Mutations in a nanobody directed at an SCP2 domain-containing protein

Target, an SCP2 domain-containing protein: MNLQMKIKEKNKASRPTKSNPPDGTAVTVVSASDHASANADGLQSDKIFEEISRCVHKTGDQLVSKVNAVFQWDIMDGGKIVAQWTLDLKTGSGEVYRGASRKPANTMFILSEHDFMELALGKIKPQKAFLIGKVKVKGNLLLSHKLETILKEYMKG

Starting nanobody (VHH): EVQLVESGGGLVQPGGSLRLSCAASDYPISILDMGWYRQAPGKGREFVAAIDVDGTLYYADSVKGRFTISRDNSKNTVYLQMNSLRAEDTAVYYCAALPPGGPLQFYWGQGTQVTVSS

Structure prediction before any mutation:
């Protein structure tokens, strides 16, 4: 049985992780996936944005040069926004941050946590997700395709 | 290149019905994911319904139970049966298609006007 990643807390200051197991050697990593019970335990989509953030930290100058746009995601559950993320690939060397965009977004994506994860895992293509109504896109739709292509190139394994 | 031609729009009273048609050319609809979008004045395009190549049906919550999407491969046509129409359904209705593979550009029809007015 392989190691599993611990879900990163969304509000780390207010919720220290579990009382730890005392054994720090053999790695038993708890999969704490269950139900994005909102905000209290973090979302699986948060991990995807954190990976994008690491990519922007390493290669942001190239990403900004190629994309030159600001993107916002509204992650939905039960008709409510449960997370917002912004990818700024227009300013400086780029930035990923929680919350609504500080600058006008060129494209906004509105979709459920479940559908976001299916897109991130490649289970559905973005254009089909749009056509069948799983993602709403406001603003420049062509930028959404451009972003996907470029992130795939720069986030390879 | 897919060409899509919508028809069947018109003026109807609240509670009435209309059937929209979207005839496709140059591609068999059996290999297309297809759907209906609508745009009311001053608003963006809004998803209404879709049918994918596997025959799976998708509906916006606002139209579930009132609208039915279907297709007839022998006529190369997708239909939207709209029942129990309301004033808020007033819009230009667009047919859209996504072919498999290739350049991933949606093809849109010209639109057909639906007006629900007493």
């Amino acid at each position: 049985m392989n190691l599993q990643m611990k879900i990163k807390e969304k509000n780390k200051a207010s919720r220290p992780t579990k009382s730890n197991p005392p054994d720090g050697t053999a790695v038993t990593v708890v999969s704490a996936s269950d139900h994005a019970s909102a905000n209290a335990d973090g979302l699986q989509s948060d991990k995807i944005f954190e990976e994008i953030s690491r990519c922007v930290h390493k290669t942001g100058d190239q990403l900004v040069s190629k994309v030159n746009a600001v993107f916002q995601w509204d992650i939905m559950d039960g008709g409510k926004i449960v997370a917002q993320w912004t990818l700024d690939l227009k300013t400086g060397s780029g930035e990923v941050y929680r919350g609504a965009s500080r600058k006008p977004a060129n494209t906004m994506f509105i979709l459920s946590e479940h559908d976001f994860m299916e897109l991130a895992l490649g289970k559905i293509k973005p254009q089909k997700a749009f056509l069948i109504g799983k993602v709403k896109v406001k603003g420049n739709l062509l930028l959404s395709h451009k972003l996907e292509t470029i992130l795939k190139e720069y986030m390879k394994g | 290149e897919v060409q899509l031609v919508e028809s069947g729009g018109g003026l109807v009273q609240p509670g009435g019905s209309l059937r929209l048609s979207c005839a496709a050319s140059d591609y068999p609809i059996s290999i297309l994911d297809m759907g209906w979008y609508r745009q009311a004045p001053g608003k963006g395009r809004e998803f209404v319904a879709a049918i994918d190549v596997d025959g799976t049906l998708y509906y916006a919550d606002s139209v579930k139970g009132r609208f039915t999407i279907s297709r007839d491969n022998s006529k190369n046509t997708v239909y939207l049966q709209m029942n129990s129409l309301r004033a808020e359904d007033t819009a230009v209705y667009y047919c859209a298609a996504l072919p498999p593979g290739g350049p991933l550009q949606f093809y849109w029809g010209q639109g057909t006007q639906v007006t629900v007015s007493s």

The site is a largely helical patch on the target, where hydrophobic Phe130, Leu131 and Ile132 lie beside polar Gln127 and positively charged Lys128. The starting nanobody meets it with all three complementarity-determining regions (CDRs) and part of its framework. Framework Tyr37 rests against target Phe130 and hydrogen bonds to its backbone, while framework Phe47 covers target Leu131, Ile132 and Gly133.

Numbering is sequential along each chain and follows no antibody scheme. Every residue cited from 125 upward is the target's, and all others are the nanobody's. Each mutant is made from and compared with the parent sequence, the best design up to that point. All structures and binding effects are computed predictions, and experiments might show something different.

1. Aspartate 33 in CDR1, which lies against target Lys128, is changed to phenylalanine. Predicted binding is much weaker, and the parent sequence is kept. No reliable pose emerges for the mutant. A plausible explanation is that a small acidic side chain suits the neighbouring lysine, whereas a bulky neutral ring offers no complementary charge and may crowd it.

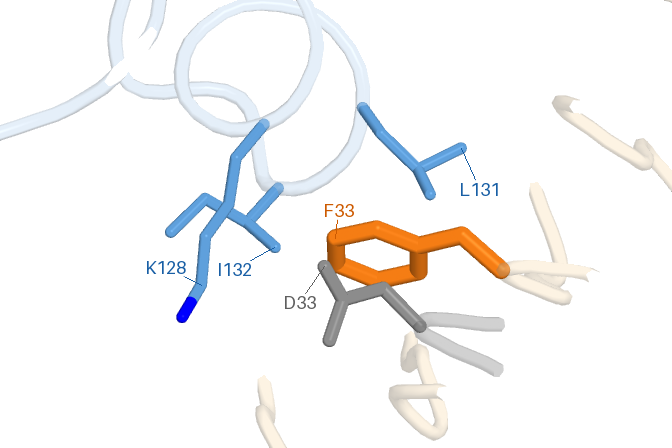
Aspartate 33 to phenylalanine, with the old side chain in gray, the new one in orange and target Lys128, Leu131 and Ile132 in blue. In every panel, a dashed line is a polar contact in that particular model; the text counts only contacts that most of the models share.

2. This mutant combines aspartate 33 to tyrosine, aspartate 52 to threonine and phenylalanine 106 to aspartate. Both aspartates contact target Lys128, Asp52 of CDR2 through a salt bridge, and Phe106 of CDR3 sits against Gln127, Phe130 and Leu131. The mutant ranks far lower and is discarded. Its placement is uncertain, but removing both acids near the lysine and putting a charge on a hydrophobic surface could each contribute.

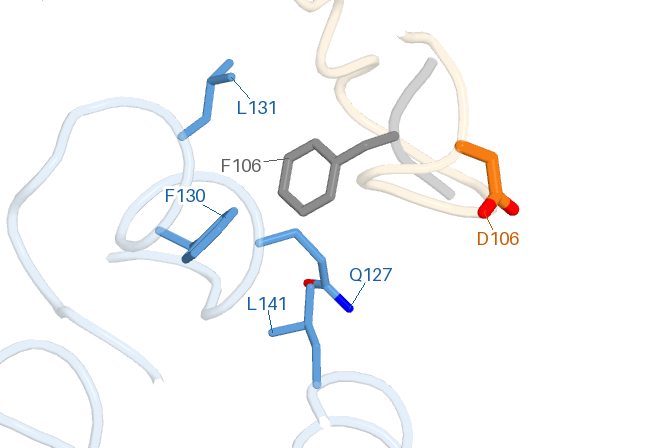
Phenylalanine 106 to aspartate, overlaid on the parent pose, with target Gln127, Phe130, Leu131 and Leu141.

3. Aspartate 33 to lysine is joined by two CDR3 mutations, alanine 96 to glycine and leucine 98 to arginine. Asp33 contacts target Lys128, Ala96 grazes Leu131, and Leu98 lies along Gln127 and Lys128. The set is predicted to impair binding severely and is dropped. The complex cannot be modelled with confidence. Repulsion between Lys128 and the new positive charges is a likely cause, although no single mutation can be blamed.

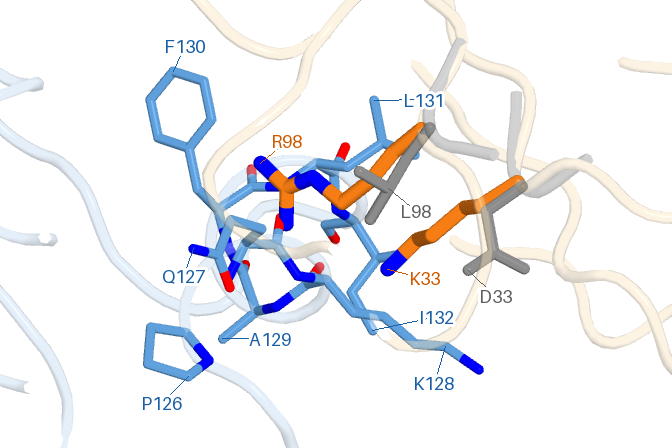
Leucine 98 to arginine and aspartate 33 to lysine, overlaid on the parent pose, with target residues Pro126 through Ile132.

4. Glycine 35 to aspartate, in CDR1, is paired with aspartate 52 to asparagine. Gly35 makes only marginal contact with target Leu131, and Asp52 forms the salt bridge to Lys128. The pair ranks far lower, so the parent sequence stands. No dependable pose is obtained. Asparagine cannot form a salt bridge, and an aspartate at 35 would probably bury a charge against the leucine.

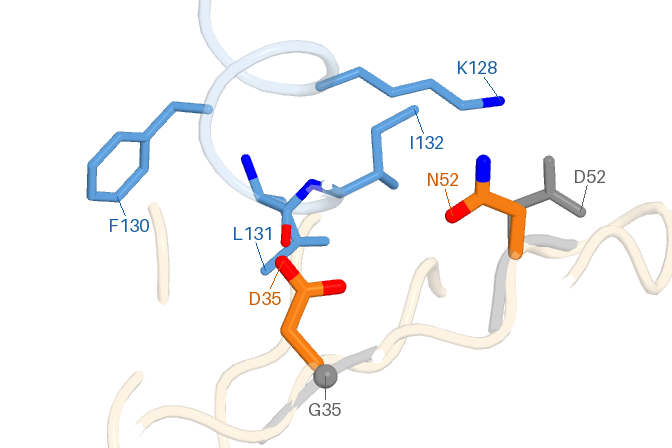
Aspartate 52 to asparagine and glycine 35 to aspartate, overlaid on the parent pose, with target Lys128, Phe130, Leu131 and Ile132.

5. Phenylalanine 106, which contacts target Gln127, Phe130 and Leu131, is changed to alanine. Predicted binding is weaker, and the mutation is not retained. Ala106 reaches only Phe130, and the nanobody shifts. Tyr37 loses its hydrogen bond and packing with Phe130, Asp33 moves from Lys128 to Leu131, Ala50 also meets Leu131, and Tyr58 hydrogen bonds to Lys128. A methyl group seems too small to hold the original arrangement.

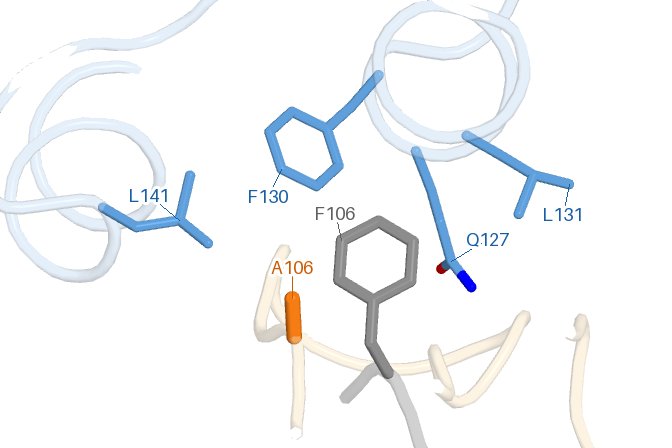
Phenylalanine 106 to alanine, with target Gln127, Phe130, Leu131 and Leu141.

6. Leucine 98, lying along target Gln127 and Lys128, is changed to asparagine. This is predicted to impair binding, and leucine stays. Asn98 keeps the contact with Gln127 but loses Lys128, and the pose moves. Leucine probably suits the nonpolar stems of these long side chains better than a polar amide does.

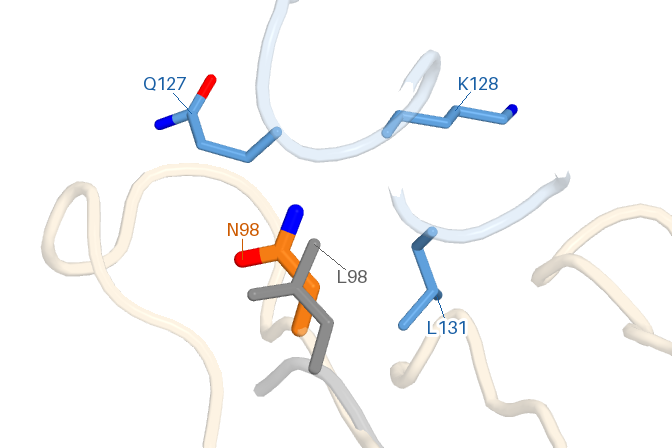
Leucine 98 to asparagine, with target Gln127, Lys128 and Leu131.

7. The mutations are isoleucine 31 to arginine and methionine 34 to serine in CDR1, with leucine 104 to alanine in CDR3. Ile31 has no persistent target contact, Met34 brushes Leu131, and Leu104 rests on Gln127 and His145. The mutant ranks higher and becomes the parent sequence. Arg31 and Ser34 engage the target no more than their predecessors, and Ala104 only grazes Gln127. The contacts do not explain the gain, which cannot be assigned to any one mutation.

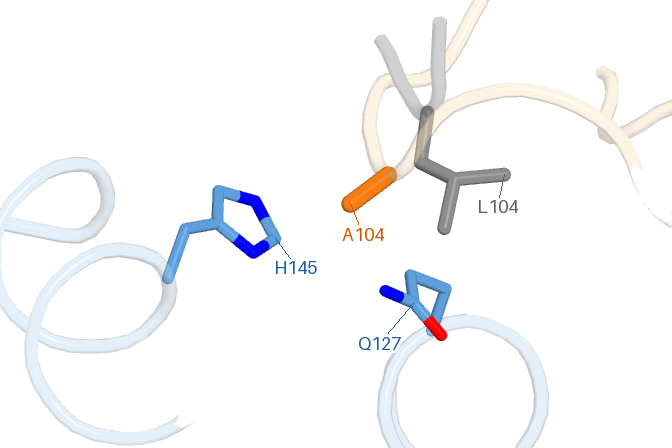
Leucine 104 to alanine, with target Gln127 and His145.

8. Phenylalanine 106, still against target Gln127, Phe130 and Leu131, is changed to leucine. Predicted binding is stronger, and the mutation is carried forward. Leu106 gives up Gln127 but holds Phe130 and Leu131, and framework Trp108 now reaches Phe130. Leucine may preserve the hydrophobic bulk that alanine lacks while letting its neighbours settle closer than the aromatic ring allows.

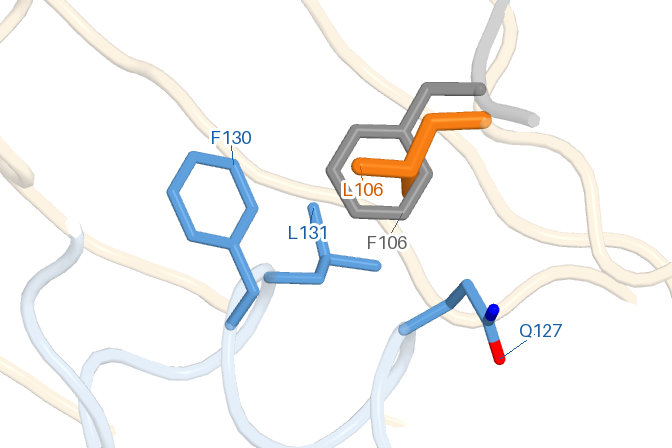
Phenylalanine 106 to leucine, with target Gln127, Phe130 and Leu131.

9. Glycine 35, in faint contact with target Leu131, is changed to alanine. The mutant ranks far lower and is set aside. The added methyl group presses on Leu131, and the nanobody is displaced. Asp33 gains contact with Leu131 and Tyr37 hydrogen bonds to the backbones of Leu131 and Gly133, but packing is lost between Tyr37 and Phe130, Phe47 and Gly133, and Ala50 and Ile132. Glycine apparently leaves room that Leu131 needs.

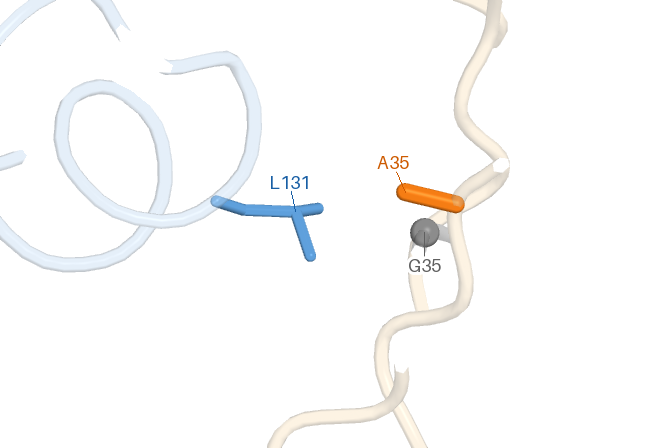
Glycine 35 to alanine, with target Leu131.

10. Serine 34 to glutamate, glycine 35 to leucine and leucine 98 to asparagine are made together. Ser34 and Gly35 lightly touch target Leu131, while Leu98 contacts Gln127 and Lys128. Predicted binding is far weaker, and none is kept. There is no trustworthy pose to inspect. Asn98 is already unfavorable alone in mutant 6, and leucine at 35 would presumably crowd Leu131 even more than alanine.

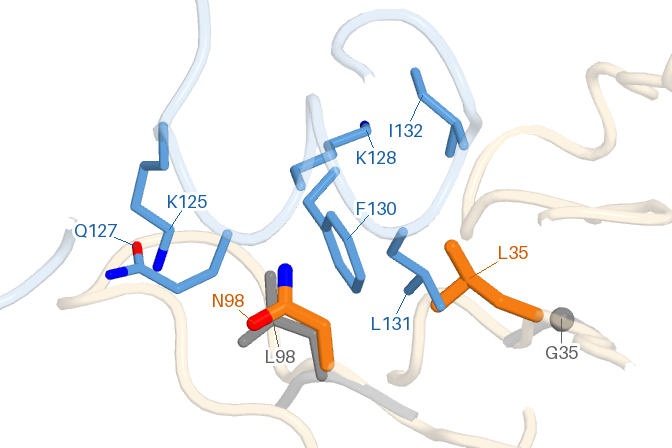
Leucine 98 to asparagine and glycine 35 to leucine, overlaid on the parent pose, with target Lys125, Gln127, Lys128, Phe130, Leu131 and Ile132.

11. Alanine 96 to isoleucine is combined with proline 100 to aspartate, both in CDR3. The old residues just reach target Leu131 and Lys125, respectively. The pair is predicted to improve binding, and both enter the parent sequence. Ile96 packs against Phe130 and Leu131, whereas Asp100 has no lasting target contact. Asp33 and Ala50 gain contact with Leu131 as Tyr37 loses it, and Leu106 meets Gln127. Fuller coverage of the hydrophobic patch is a likely reason, though the two mutations are not tested separately.

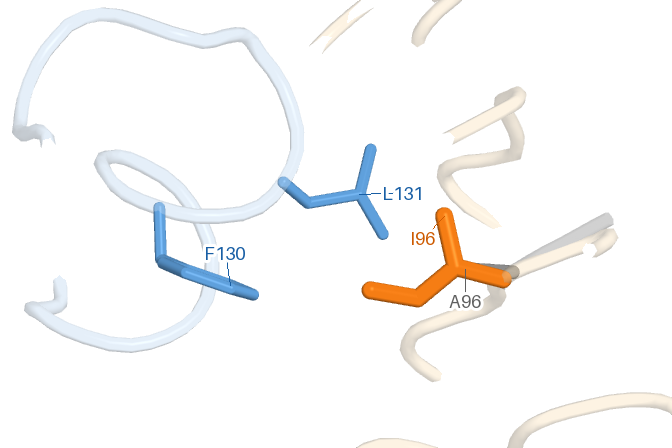
Alanine 96 to isoleucine, with target Phe130 and Leu131.

12. Aspartate 52, salt bridged to target Lys128, is changed to glutamine. Predicted binding is essentially unchanged, and the parent sequence keeps aspartate. Gln52 lies against the lysine without pairing charges. The charge at 52 thus appears dispensable here, perhaps because packing compensates and because Asp33 also forms a salt bridge to Lys128 in this parent sequence.

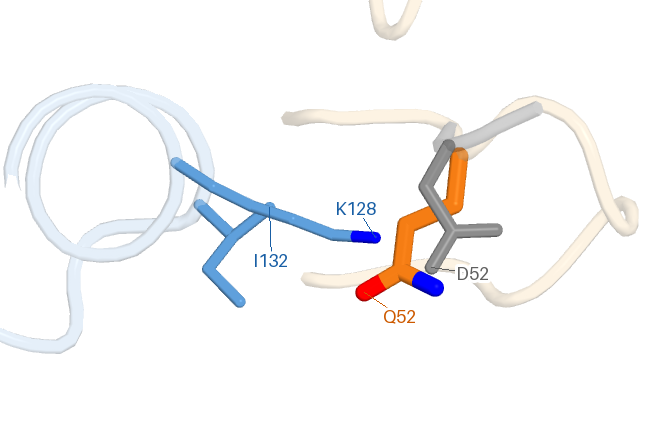
Aspartate 52 to glutamine, with target Lys128 and Ile132.

13. This mutant carries aspartate 33 to threonine, alanine 104 to phenylalanine and leucine 106 to arginine. Asp33 pairs with target Lys128 and touches Leu131, Ala104 now rests on Gln127, and Leu106 contacts Gln127, Phe130 and Leu131. The combination ranks far lower and is not adopted. Its binding mode is unresolved. The lost acid, the added bulk at 104 and a charge on the hydrophobic patch are all possible causes.

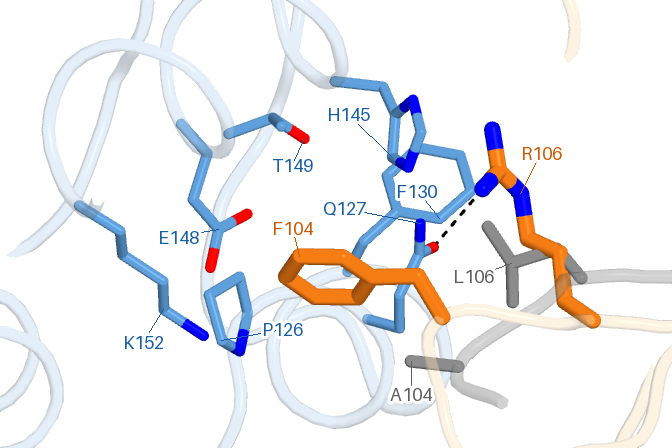
Alanine 104 to phenylalanine and leucine 106 to arginine, with target residues including Gln127, Phe130 and His145.

14. Serine 34 to glutamine and tyrosine 58 to histidine accompany leucine 106 to glycine. Ser34 skims target Leu131, Tyr58 of CDR2 covers Ile132, and Leu106 spans Gln127, Phe130 and Leu131. These mutations are predicted to impair binding greatly, leaving the parent sequence in place. Gln34 and His58 keep the earlier contacts, but Gly106 has no stable contact and Ala104 moves from Gln127 to His145. Loss of the side chain at 106 is the likeliest cause, in line with mutant 5, though it is not isolated here.

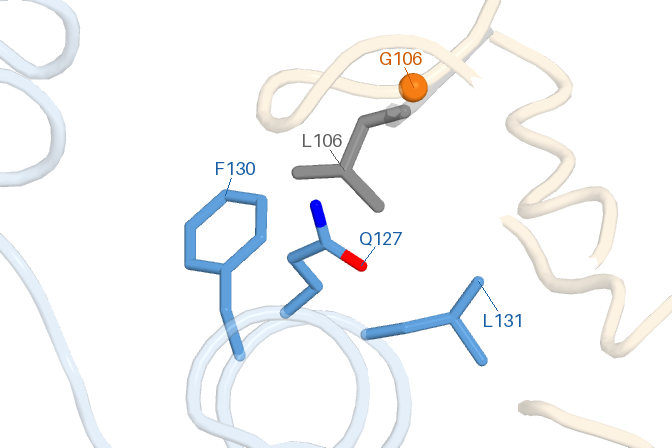
Leucine 106 to glycine, with target Gln127, Phe130 and Leu131.

15. Isoleucine 96, against target Phe130 and Leu131, is changed to valine. The mutant ranks about level with the parent sequence, which is retained. Val96 holds Leu131 but no longer reaches Phe130, suggesting that a branched hydrophobic side chain against Leu131 is sufficient at this position.

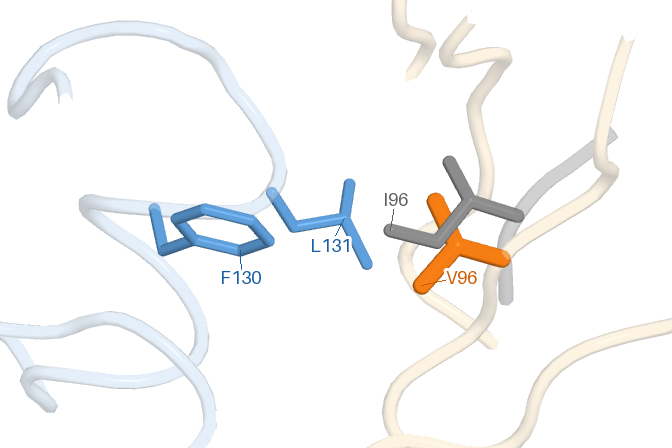
Isoleucine 96 to valine, with target Phe130 and Leu131.

The best design overall is mutant 11, which ranks far higher than the starting nanobody and carries Arg31, Ser34, Ile96, Asp100, Ala104 and Leu106.

Final sequence: EVQLVESGGGLVQPGGSLRLSCAASDYPISRLDSGWYRQAPGKGREFVAAIDVDGTLYYADSVKGRFTISRDNSKNTVYLQMNSLRAEDTAVYYCIALPDGGPAQLYWGQGTQVTVSS

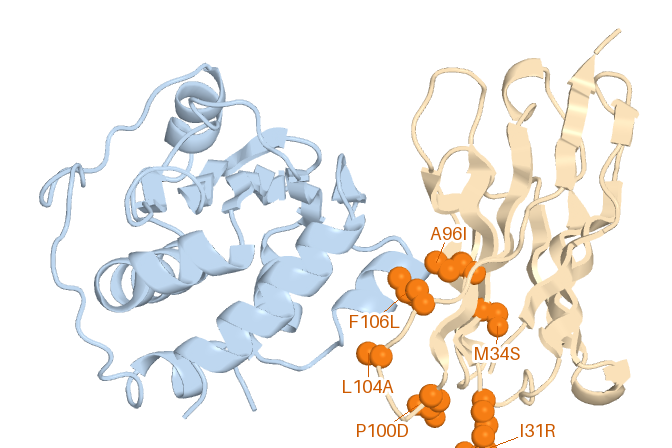
The final complex, with the target in pale blue, the nanobody in pale orange and side chains that differ from the start as orange spheres.

The predictions favor a binder that surrounds target Phe130 and Leu131 with well-fitted hydrophobic side chains. At 106, leucine is preferred to phenylalanine, and phenylalanine to alanine. Isoleucine and valine serve about equally at 96, while leucine at 98 suits the stems of Gln127 and Lys128. Tyr37, Phe47, Ala50, Tyr58 and Trp108 complete the modelled interface, although none is varied alone. Near Lys128, the predictions favor keeping aspartate at 33, whereas 52 accepts aspartate or glutamine.

Position 35 is best left as glycine, since even a methyl group sharply weakens predicted binding. Other changes to avoid are an aromatic ring at 33, a small polar residue at 98 and a very small one at 106. Positive charge near Lys128 and either charge at 106 also appear unfavorable, though that evidence comes only from combined mutations.